# Helical minibinder recognition of a lyase family enzyme

The target is a lyase family enzyme, modeled with this sequence: MNMTAMQRIQESEPSSRIESDSMGQIAVPANHYWGAQTERSLHHFAIGEDRMPAELIRAFAILKKAAALVNHDLGKLPQDKMELIVRAADEVISGRHTDEFPLRIWQTGSGTQTNMNVNEVISNRTIELASGE

The starting design is an 81-residue minibinder: MSKKSVRDKIDALKDAESDDEVLDIFRALSGVDSPAVNSFIRANAKIIVEAFRESDEDEQLILLKAVIRILKELEDEDEDQ

This is the structural model for those sequences.
Amino acid sequence: MNMTAMQRIQESEPSSRIESDSMGQIAVPANHYWGAQTERSLHHFAIGEDRMPAELIRAFAILKKAAALVNHDLGKLPQDKMELIVRAADEVISGRHTDEFPLRIWQTGSGTQTNMNVNEVISNRTIELASGE
Amino acid sequence: MSKKSVRDKIDALKDAESDDEVLDIFRALSGVDSPAVNSFIRANAKIIVEAFRESDEDEQLILLKAVIRILKELEDEDEDQ
Repeated sequence: MNMTAMQRIQESEPSSRIESDSMGQIAVPANHYWGAQTERSLHHFAIGEDRMPAELIRAFAILKKAAALVNHDLGKLPQDKMELIVRAADEVISGRHTDEFPLRIWQTGSGTQTNMNVNEVISNRTIELASGE
Repeated sequence: MSKKSVRDKIDALKDAESDDEVLDIFRALSGVDSPAVNSFIRANAKIIVEAFRESDEDEQLILLKAVIRILKELEDEDEDQ
């Protein structure tokens, strides 16, 4: 049984949440960390078979970790939030959350869109960690 | 470009003190030069430098590939305007 079939079996559990970006609101599956930008990308592009390589996902997570460290050093990010972002990024770097990166390598601009996908996953995981989850 | 030349550029990147130095290094590594690329590098220079400083040697090569891929995609977007 694949993950999609398992989700259908548990349809009463997963729902959607509303995410927003500069283009407005969009419903995103509640059981995923990605946000509005990644959801719009999924709606606008044909889904190929080859997802972005794990090494590229890891590299973008390293960039997000670096952003948290720099923003803290600049006084733009409190230490407790920086530490949660670093924890979330380290989970991705270590190979966790692999189901959260659905974008395909054949999409125009797919590297840039995957960077936004990684940012959304880390941000929403950080919010979850802040709630004690 | 040789492994030594790439390593020299990564070492220079970790020691960069200005956005212009980061931009010059990525121009040399990628050959890409466009307004969108320049804006991206200037906006993210400190973040890019920190990412390389926090990374081991193997991670640095993967990180370089990731950044260069973004730059080339940004250049392609400028041509489509």

All structures and binding effects described here are computed, and none has been checked by experiment.

## Side chains of binder helices 3 and 4

The first variant combines Ile47Val and Leu63Met, and is a poorer predicted binder than the starting design. Originally, Ile47 on binder helix 3 rests against target Ala66 and Ala67, while Leu63 on helix 4 meets target Ala59 and Leu63. The variant cannot be placed reliably on the target, and the starting sequence remains the working design.

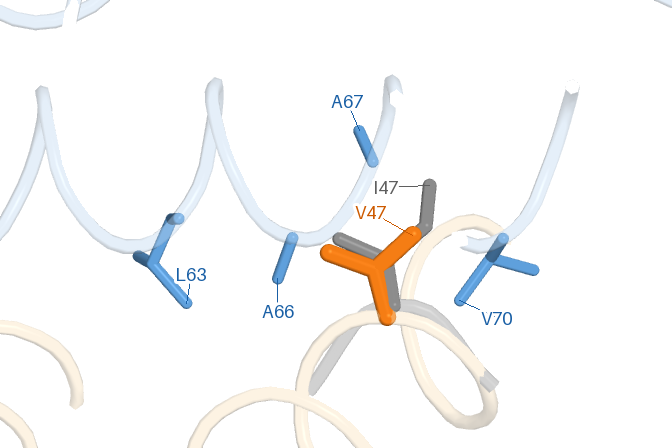
Ile47Val beside target Leu63, Ala66, Ala67 and Val70, with the old side chain gray, the new one orange and target residues blue. Here and below, any dashes link polar atoms that lie close in one sampled model; only those that persist from model to model count as bonds in the text.

Ile47Val alone leaves predicted binding about the same and is not kept. The smaller valine retains both target alanines and also touches target Val70. This points to Leu63Met, alone or in combination, as the source of the previous loss.

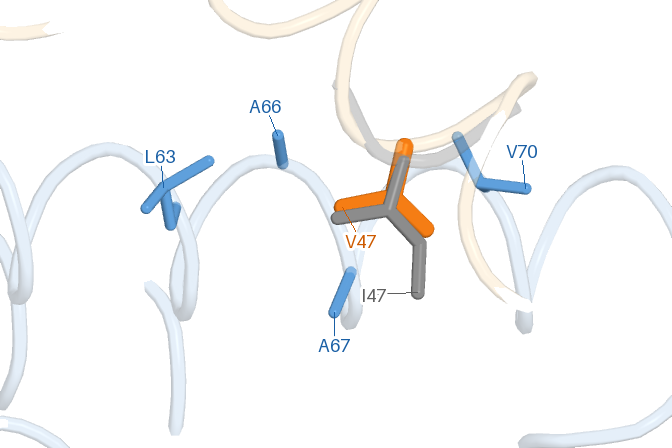
Ile47Val with target Leu63, Ala66, Ala67 and Val70.

Arg69Phe, on helix 4, is predicted to be tolerated, without gain. Phenylalanine keeps arginine's contact with target Leu56 and adds Gly111, but cannot hydrogen bond to target Ser110. Binder Glu73 also loses a hydrogen bond to target Thr112. New packing may offset the lost polar contacts, and arginine stays.

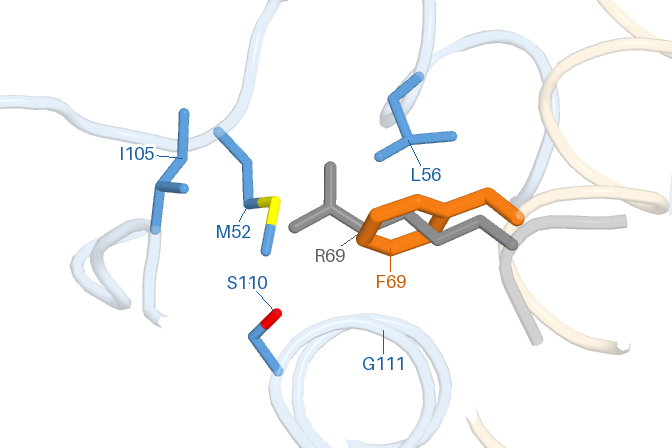
Arg69Phe near target Leu56, Ser110 and Gly111.

Ile62Phe with Ile70Lys is disfavored by the calculation. These helix 4 isoleucines lie against target Glu55 and Phe60, respectively, and no dependable complex emerges once they are replaced. A charge beside the aromatic ring could be costly, as could extra bulk at binder position 62.

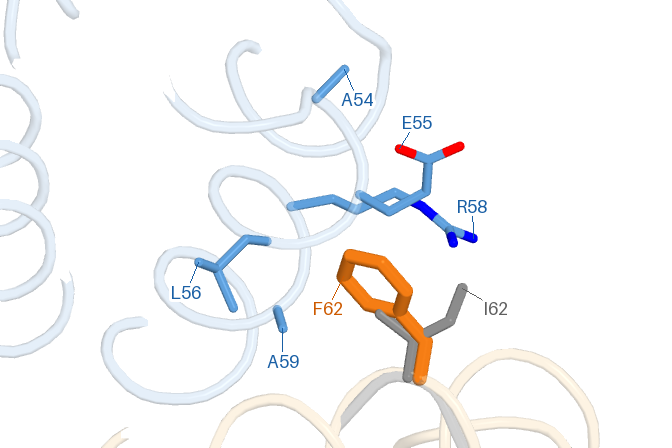
Ile62Phe, overlaid on the earlier pose, near target Glu55, Arg58 and Ala59.

The variant carrying Glu59Val and Leu63Phe is predicted to bind worse, and its placement is uncertain. Binder Glu59, on helix 4, contacts target Ile62 and forms a salt bridge with target Arg58, which valine cannot reproduce. Phenylalanine may also be too large for leucine's place against target Ala59 and Leu63.

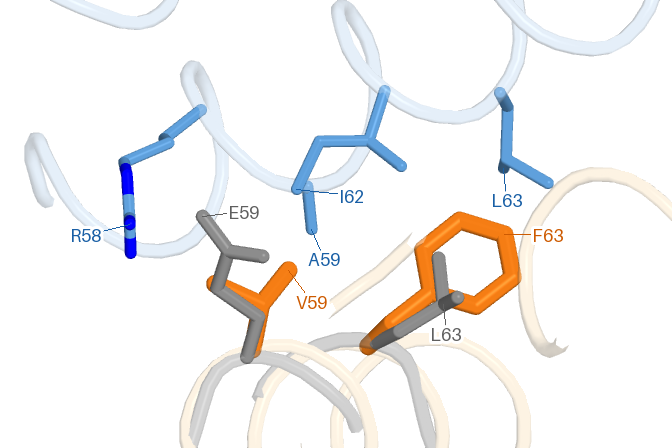
Leu63Phe and Glu59Val, overlaid on the earlier pose, with target Arg58, Ala59, Ile62 and Leu63.

Arg69Tyr is about level with the working design by the score and is not adopted. Its binding geometry is unresolved, so the contacts do not explain how it makes up for arginine's interactions with target Leu56 and Ser110.

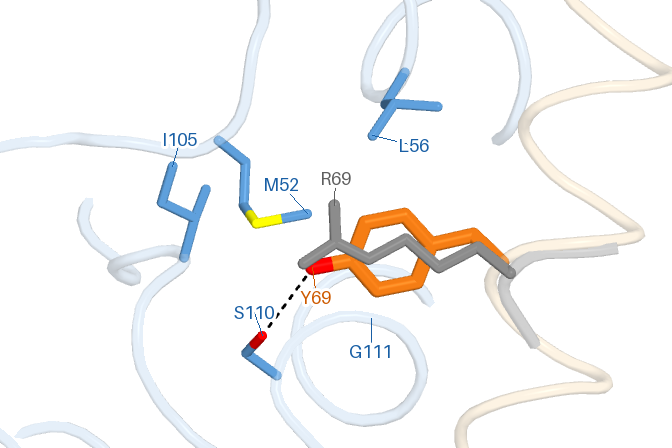
Arg69Tyr near target Met52, Leu56 and Ser110.

Together, Ile47Glu, Ala66Lys and Ile70Ala are predicted to be damaging, and give no trustworthy bound structure. Binder Ala66, on helix 4, only grazes target Leu56, Ala59 and Phe60. Lysine there and glutamate opposite target Ala66 and Ala67 would bring charges to nonpolar surfaces, while alanine at binder position 70 would cover less of target Phe60. Any of these could contribute.

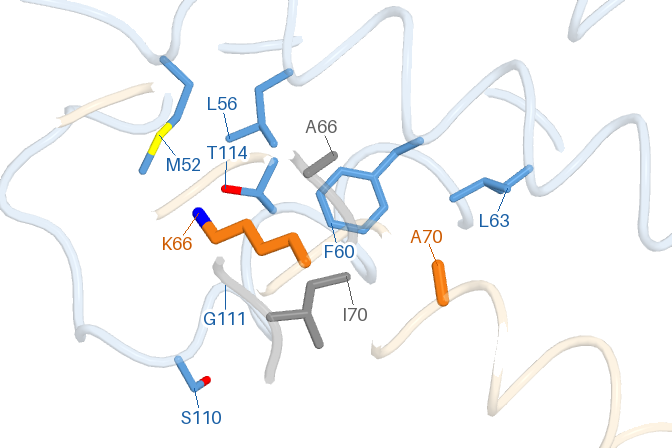
Ala66Lys and Ile70Ala among target Leu56, Phe60, Leu63 and Gly111.

The combination of Ala51Met, Glu59Met and Arg69Lys is inferior by the score. In the working design, these binder positions supply packing against target Leu63, the salt bridge to Arg58 and the hydrogen bond to Ser110, respectively. Methionine cannot form that salt bridge, but without a credible model of the complex the cause stays open.

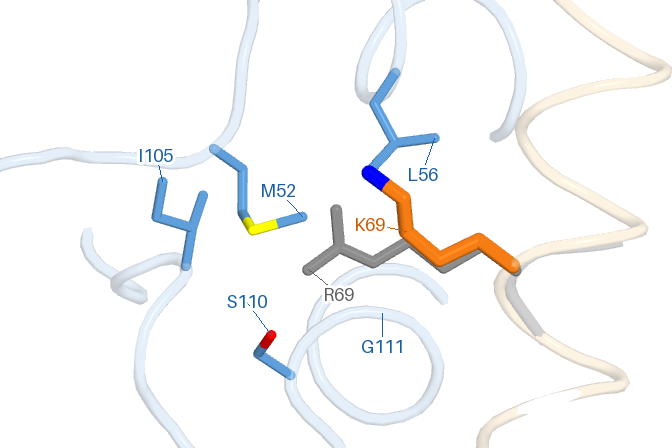
Arg69Lys, overlaid on the earlier pose, near target Leu56, Ile105 and Ser110.

Glu50Lys, Leu63Arg and Ala66Ser yield a poorer predicted binder with no settled orientation. Binder Glu50, on helix 3, originally lies across target Ala66 and Val70. The other two substitutions bring polar groups toward the nonpolar surface around target Ala59, Phe60 and Leu63, where the cost of shedding water is a plausible liability.

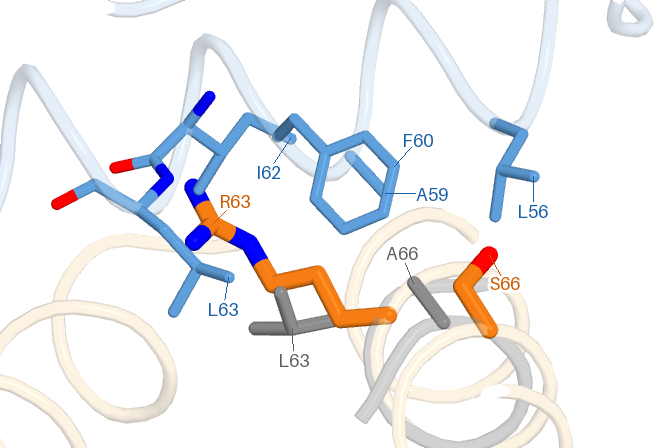
Leu63Arg and Ala66Ser, overlaid on the earlier pose, with target Leu56, Ala59, Phe60 and Leu63.

## The target helix from Phe60 to Asp73

With Lys46Arg, Glu50Arg and Val67Ile, the design is predicted to bind far better, and all three enter the working design. Arg50 keeps glutamate's contacts with target Ala66 and Val70, adds Leu69, and forms a salt bridge with target Asp73. Arg46 on helix 3 and Ile67 on helix 4 turn glancing contacts into packing against target Val70 and Leu63, respectively.

Elsewhere, binder Ile47 gains target Val70 and binder Ile62 gains target Arg58, while binder Ala51 eases away from target Leu63. Complementary charge and fuller coverage of nonpolar surface probably both help, although no single substitution can be credited.

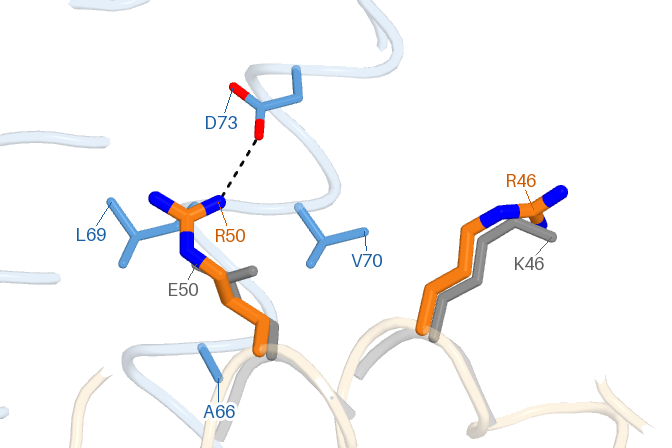
Glu50Arg and Lys46Arg with target Ala66, Leu69, Val70 and Asp73.

Adding Ala51Leu, Leu63Arg and Ile70Val is strongly disfavored by the calculation, and leaves the binding mode undefined. In the working design, binder Leu63 sits among target Ala59, Ile62 and Leu63, an unlikely home for arginine. Leucine could crowd the spot where binder Ala51 skims the target helix, and valine shortens the side chain that meets target Phe60 and Thr112.

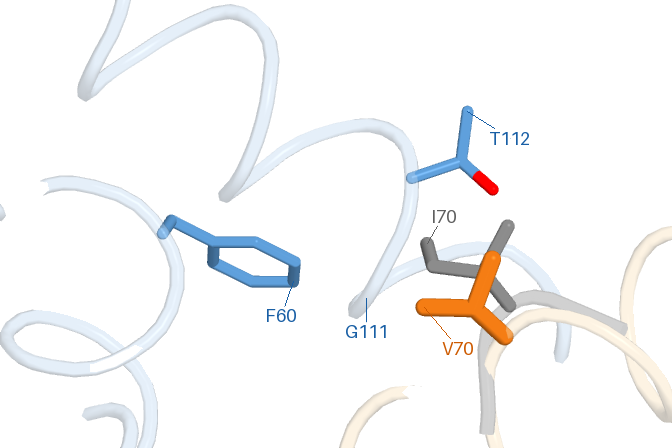
Ile70Val, overlaid on the earlier pose, beside target Phe60, Gly111 and Thr112.

Ile47Tyr, Glu59Ile and Ile70Tyr make a much poorer predicted binder. Tyr47 gains a hydrogen bond to target Asn71 but gives up target Ala66. Ile59 hardly reaches target Ile62, and Tyr70 keeps target Phe60 while exchanging Thr112 for Gly111. Packing is also lost between binder Glu54 and target Leu69, and between binder Ile62 and target Arg58 and Ala59. The large rings may hold the helices apart, outweighing the new hydrogen bond.

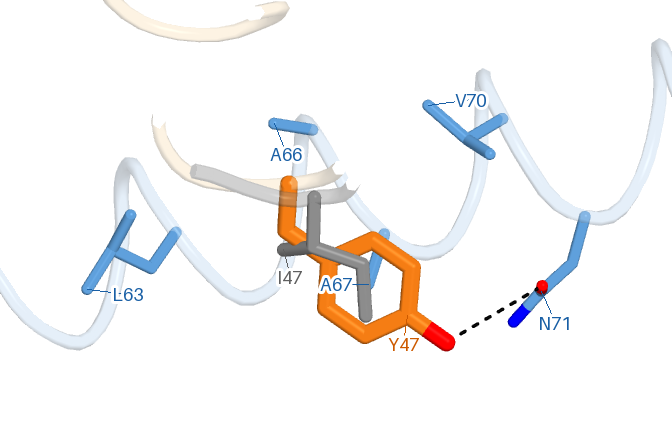
Ile47Tyr near target Ala66, Ala67, Val70 and Asn71.

## Around target Glu55, Ser110 and Leu69

Ile62Met is predicted to be advantageous and joins the working design. Methionine stays against target Glu55 and Arg58 but no longer meets Ala59, and binder Glu54 loses target Leu69. These contacts do not explain the gain, though a flexible, unbranched chain may fit more easily beside the two long target side chains.

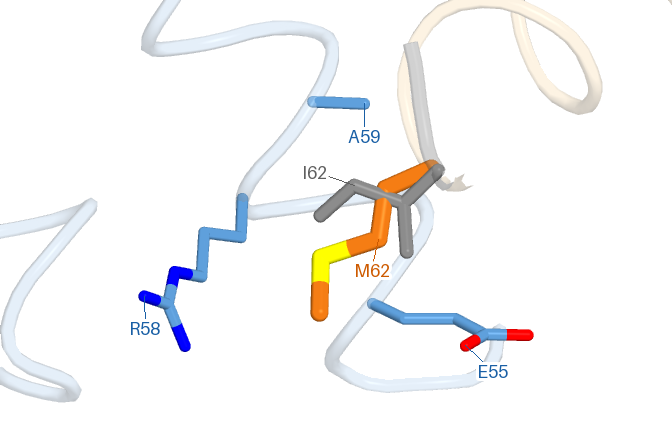
Ile62Met with target Glu55, Arg58 and Ala59.

Pairing Ile67Arg with Arg69Lys gives a variant that is far inferior by the score and has no convincing docked arrangement. In the working design, Arg69 touches target Met52, Leu56 and Gly111, and hydrogen bonds to target Ser110 and the backbone of Ile105. Lysine keeps the charge but may not span those partners as a guanidinium group does. Arg67, meanwhile, would set a charge against target Leu63.

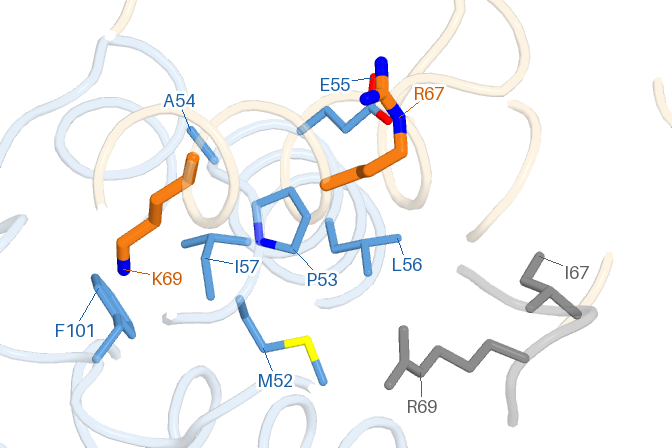
Arg69Lys and Ile67Arg, overlaid on the earlier pose, with target Met52, Glu55 and Leu56.

Glu54Asp with Asp78Glu produces a better predicted binder, and both are carried forward. Neither original residue holds a lasting contact with the target. Afterward, Asp54 on helix 3 just brushes target Leu69, and Glu78 on helix 4 still has no steady partner. Charge is unchanged, and the contacts offer no clear reason for the improvement.

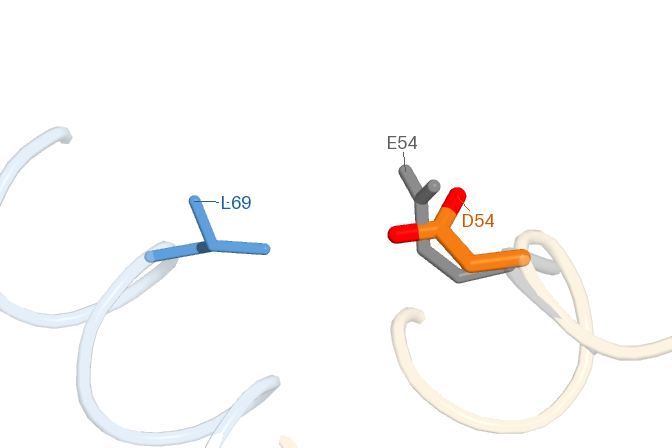
Glu54Asp beside target Leu69.

Met62Gln and Lys65Phe together are predicted to be about neutral and are not retained. Gln62 keeps target Glu55 but loses Arg58. Phe65, on helix 4, trades lysine's salt bridge with target Glu55 for a faint contact with target Leu56. That bridge therefore seems dispensable, unless the two substitutions compensate for each other.

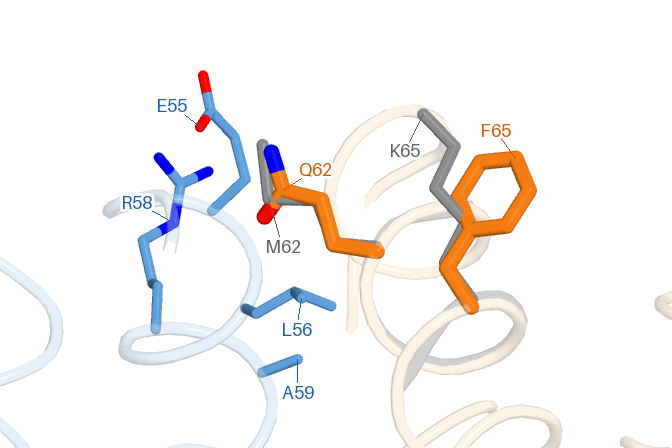
Met62Gln and Lys65Phe near target Glu55, Leu56, Arg58 and Ala59.

## Binder position 50 and the face of helix 4

The variant with Arg50Ile and Ala66Phe is predicted to bind far worse, and its position on the target is unclear. Isoleucine cannot replace the salt bridge to target Asp73. Binder Ala66 now fits against target Leu56 and Phe60, where there may be no room for a phenyl ring.

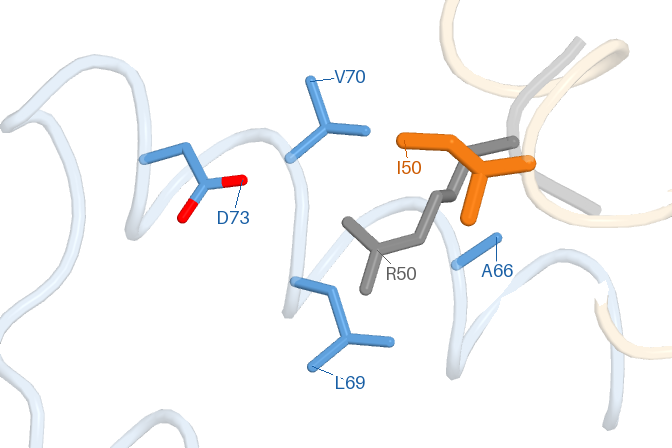
Arg50Ile with target Ala66, Leu69, Val70 and Asp73.

Arg50Ala plus Ile70Thr is predicted to be severely damaging, with no reliable complex to inspect. Alanine has neither the charge to pair with target Asp73 nor arginine's reach across target Ala66, Leu69 and Val70. Threonine offers target Phe60 a smaller, more polar surface than isoleucine does, so both sites may suffer.

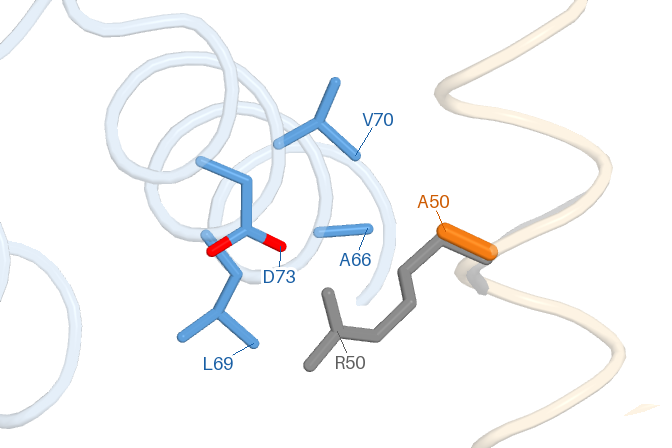
Arg50Ala near target Ala66, Leu69, Val70 and Asp73.

Arg50Glu, Met62Lys and Leu74Ala are together heavily disfavored by the calculation, and the bound geometry is indeterminate. Glu50 would face the like charge of target Asp73, and Lys62 would lie near target Arg58 as well as Glu55. Binder Leu74 has no persistent target contact but might support the binder's fold. The starting design also carries Glu50, so the charge reversal need not be the whole explanation.

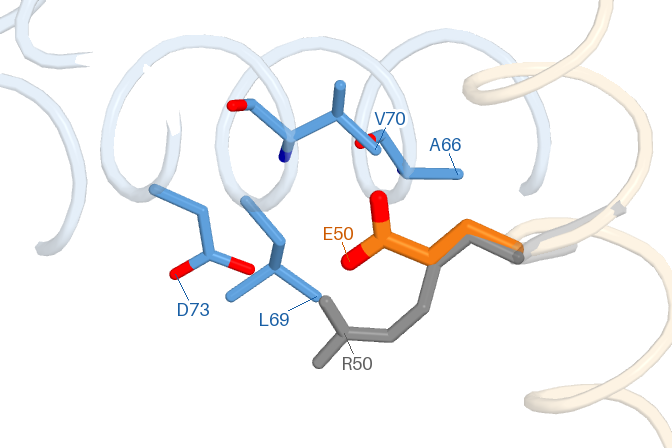
Arg50Glu, overlaid on the earlier pose, with target Ala66, Leu69, Val70 and Asp73.

## The interface as a whole

The best design carries Lys46Arg, Glu50Arg, Glu54Asp, Ile62Met, Val67Ile and Asp78Glu. It is a far better predicted binder than the starting design, and its interface is modeled with confidence.

Its sequence is: MSKKSVRDKIDALKDAESDDEVLDIFRALSGVDSPAVNSFIRANARIIVRAFRDSDEDEQLMLLKAIIRILKELEDEEEDQ

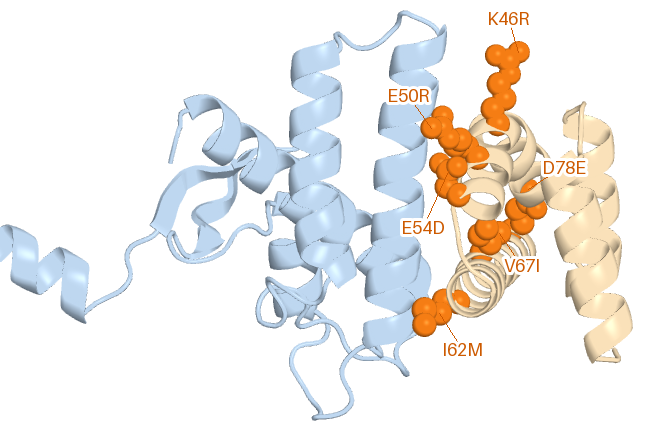
The final complex, with the target pale blue, the binder pale orange and side chains that differ from the start as orange spheres.

The predictions favor a binder that covers the nonpolar face of the target helix with aliphatic side chains. Binder Ile47 meets target Ala66, Ala67 and Val70, and valine serves about as well in the starting design. Binder Leu63, Ile67 and Ile70 cover the surface around target Ala59, Phe60 and Leu63, while the small binder Ala66 fits against target Leu56 and Phe60. At binder position 62, methionine is preferred to isoleucine.

Around this core, the favored design matches the target's polar groups. Binder Arg50 pairs with target Asp73, and arrives with Arg46 and Ile67 in the largest predicted gain. Binder Glu59 pairs with target Arg58, and binder Arg69 and Glu73 hydrogen bond to the target segment from Ser110 to Thr112. Some of these outer contacts appear replaceable, since aromatic residues are tolerated at binder position 69 in the starting design and at position 65 alongside Gln62.

The calculations argue against charged or bulky aromatic residues at binder positions 47, 63, 66 and 70, a charge at 67, a smaller side chain at 70, and removal of Arg50 or Glu59. Each of these cautions comes from variants with several substitutions, so the overall pattern is better supported than any one of them.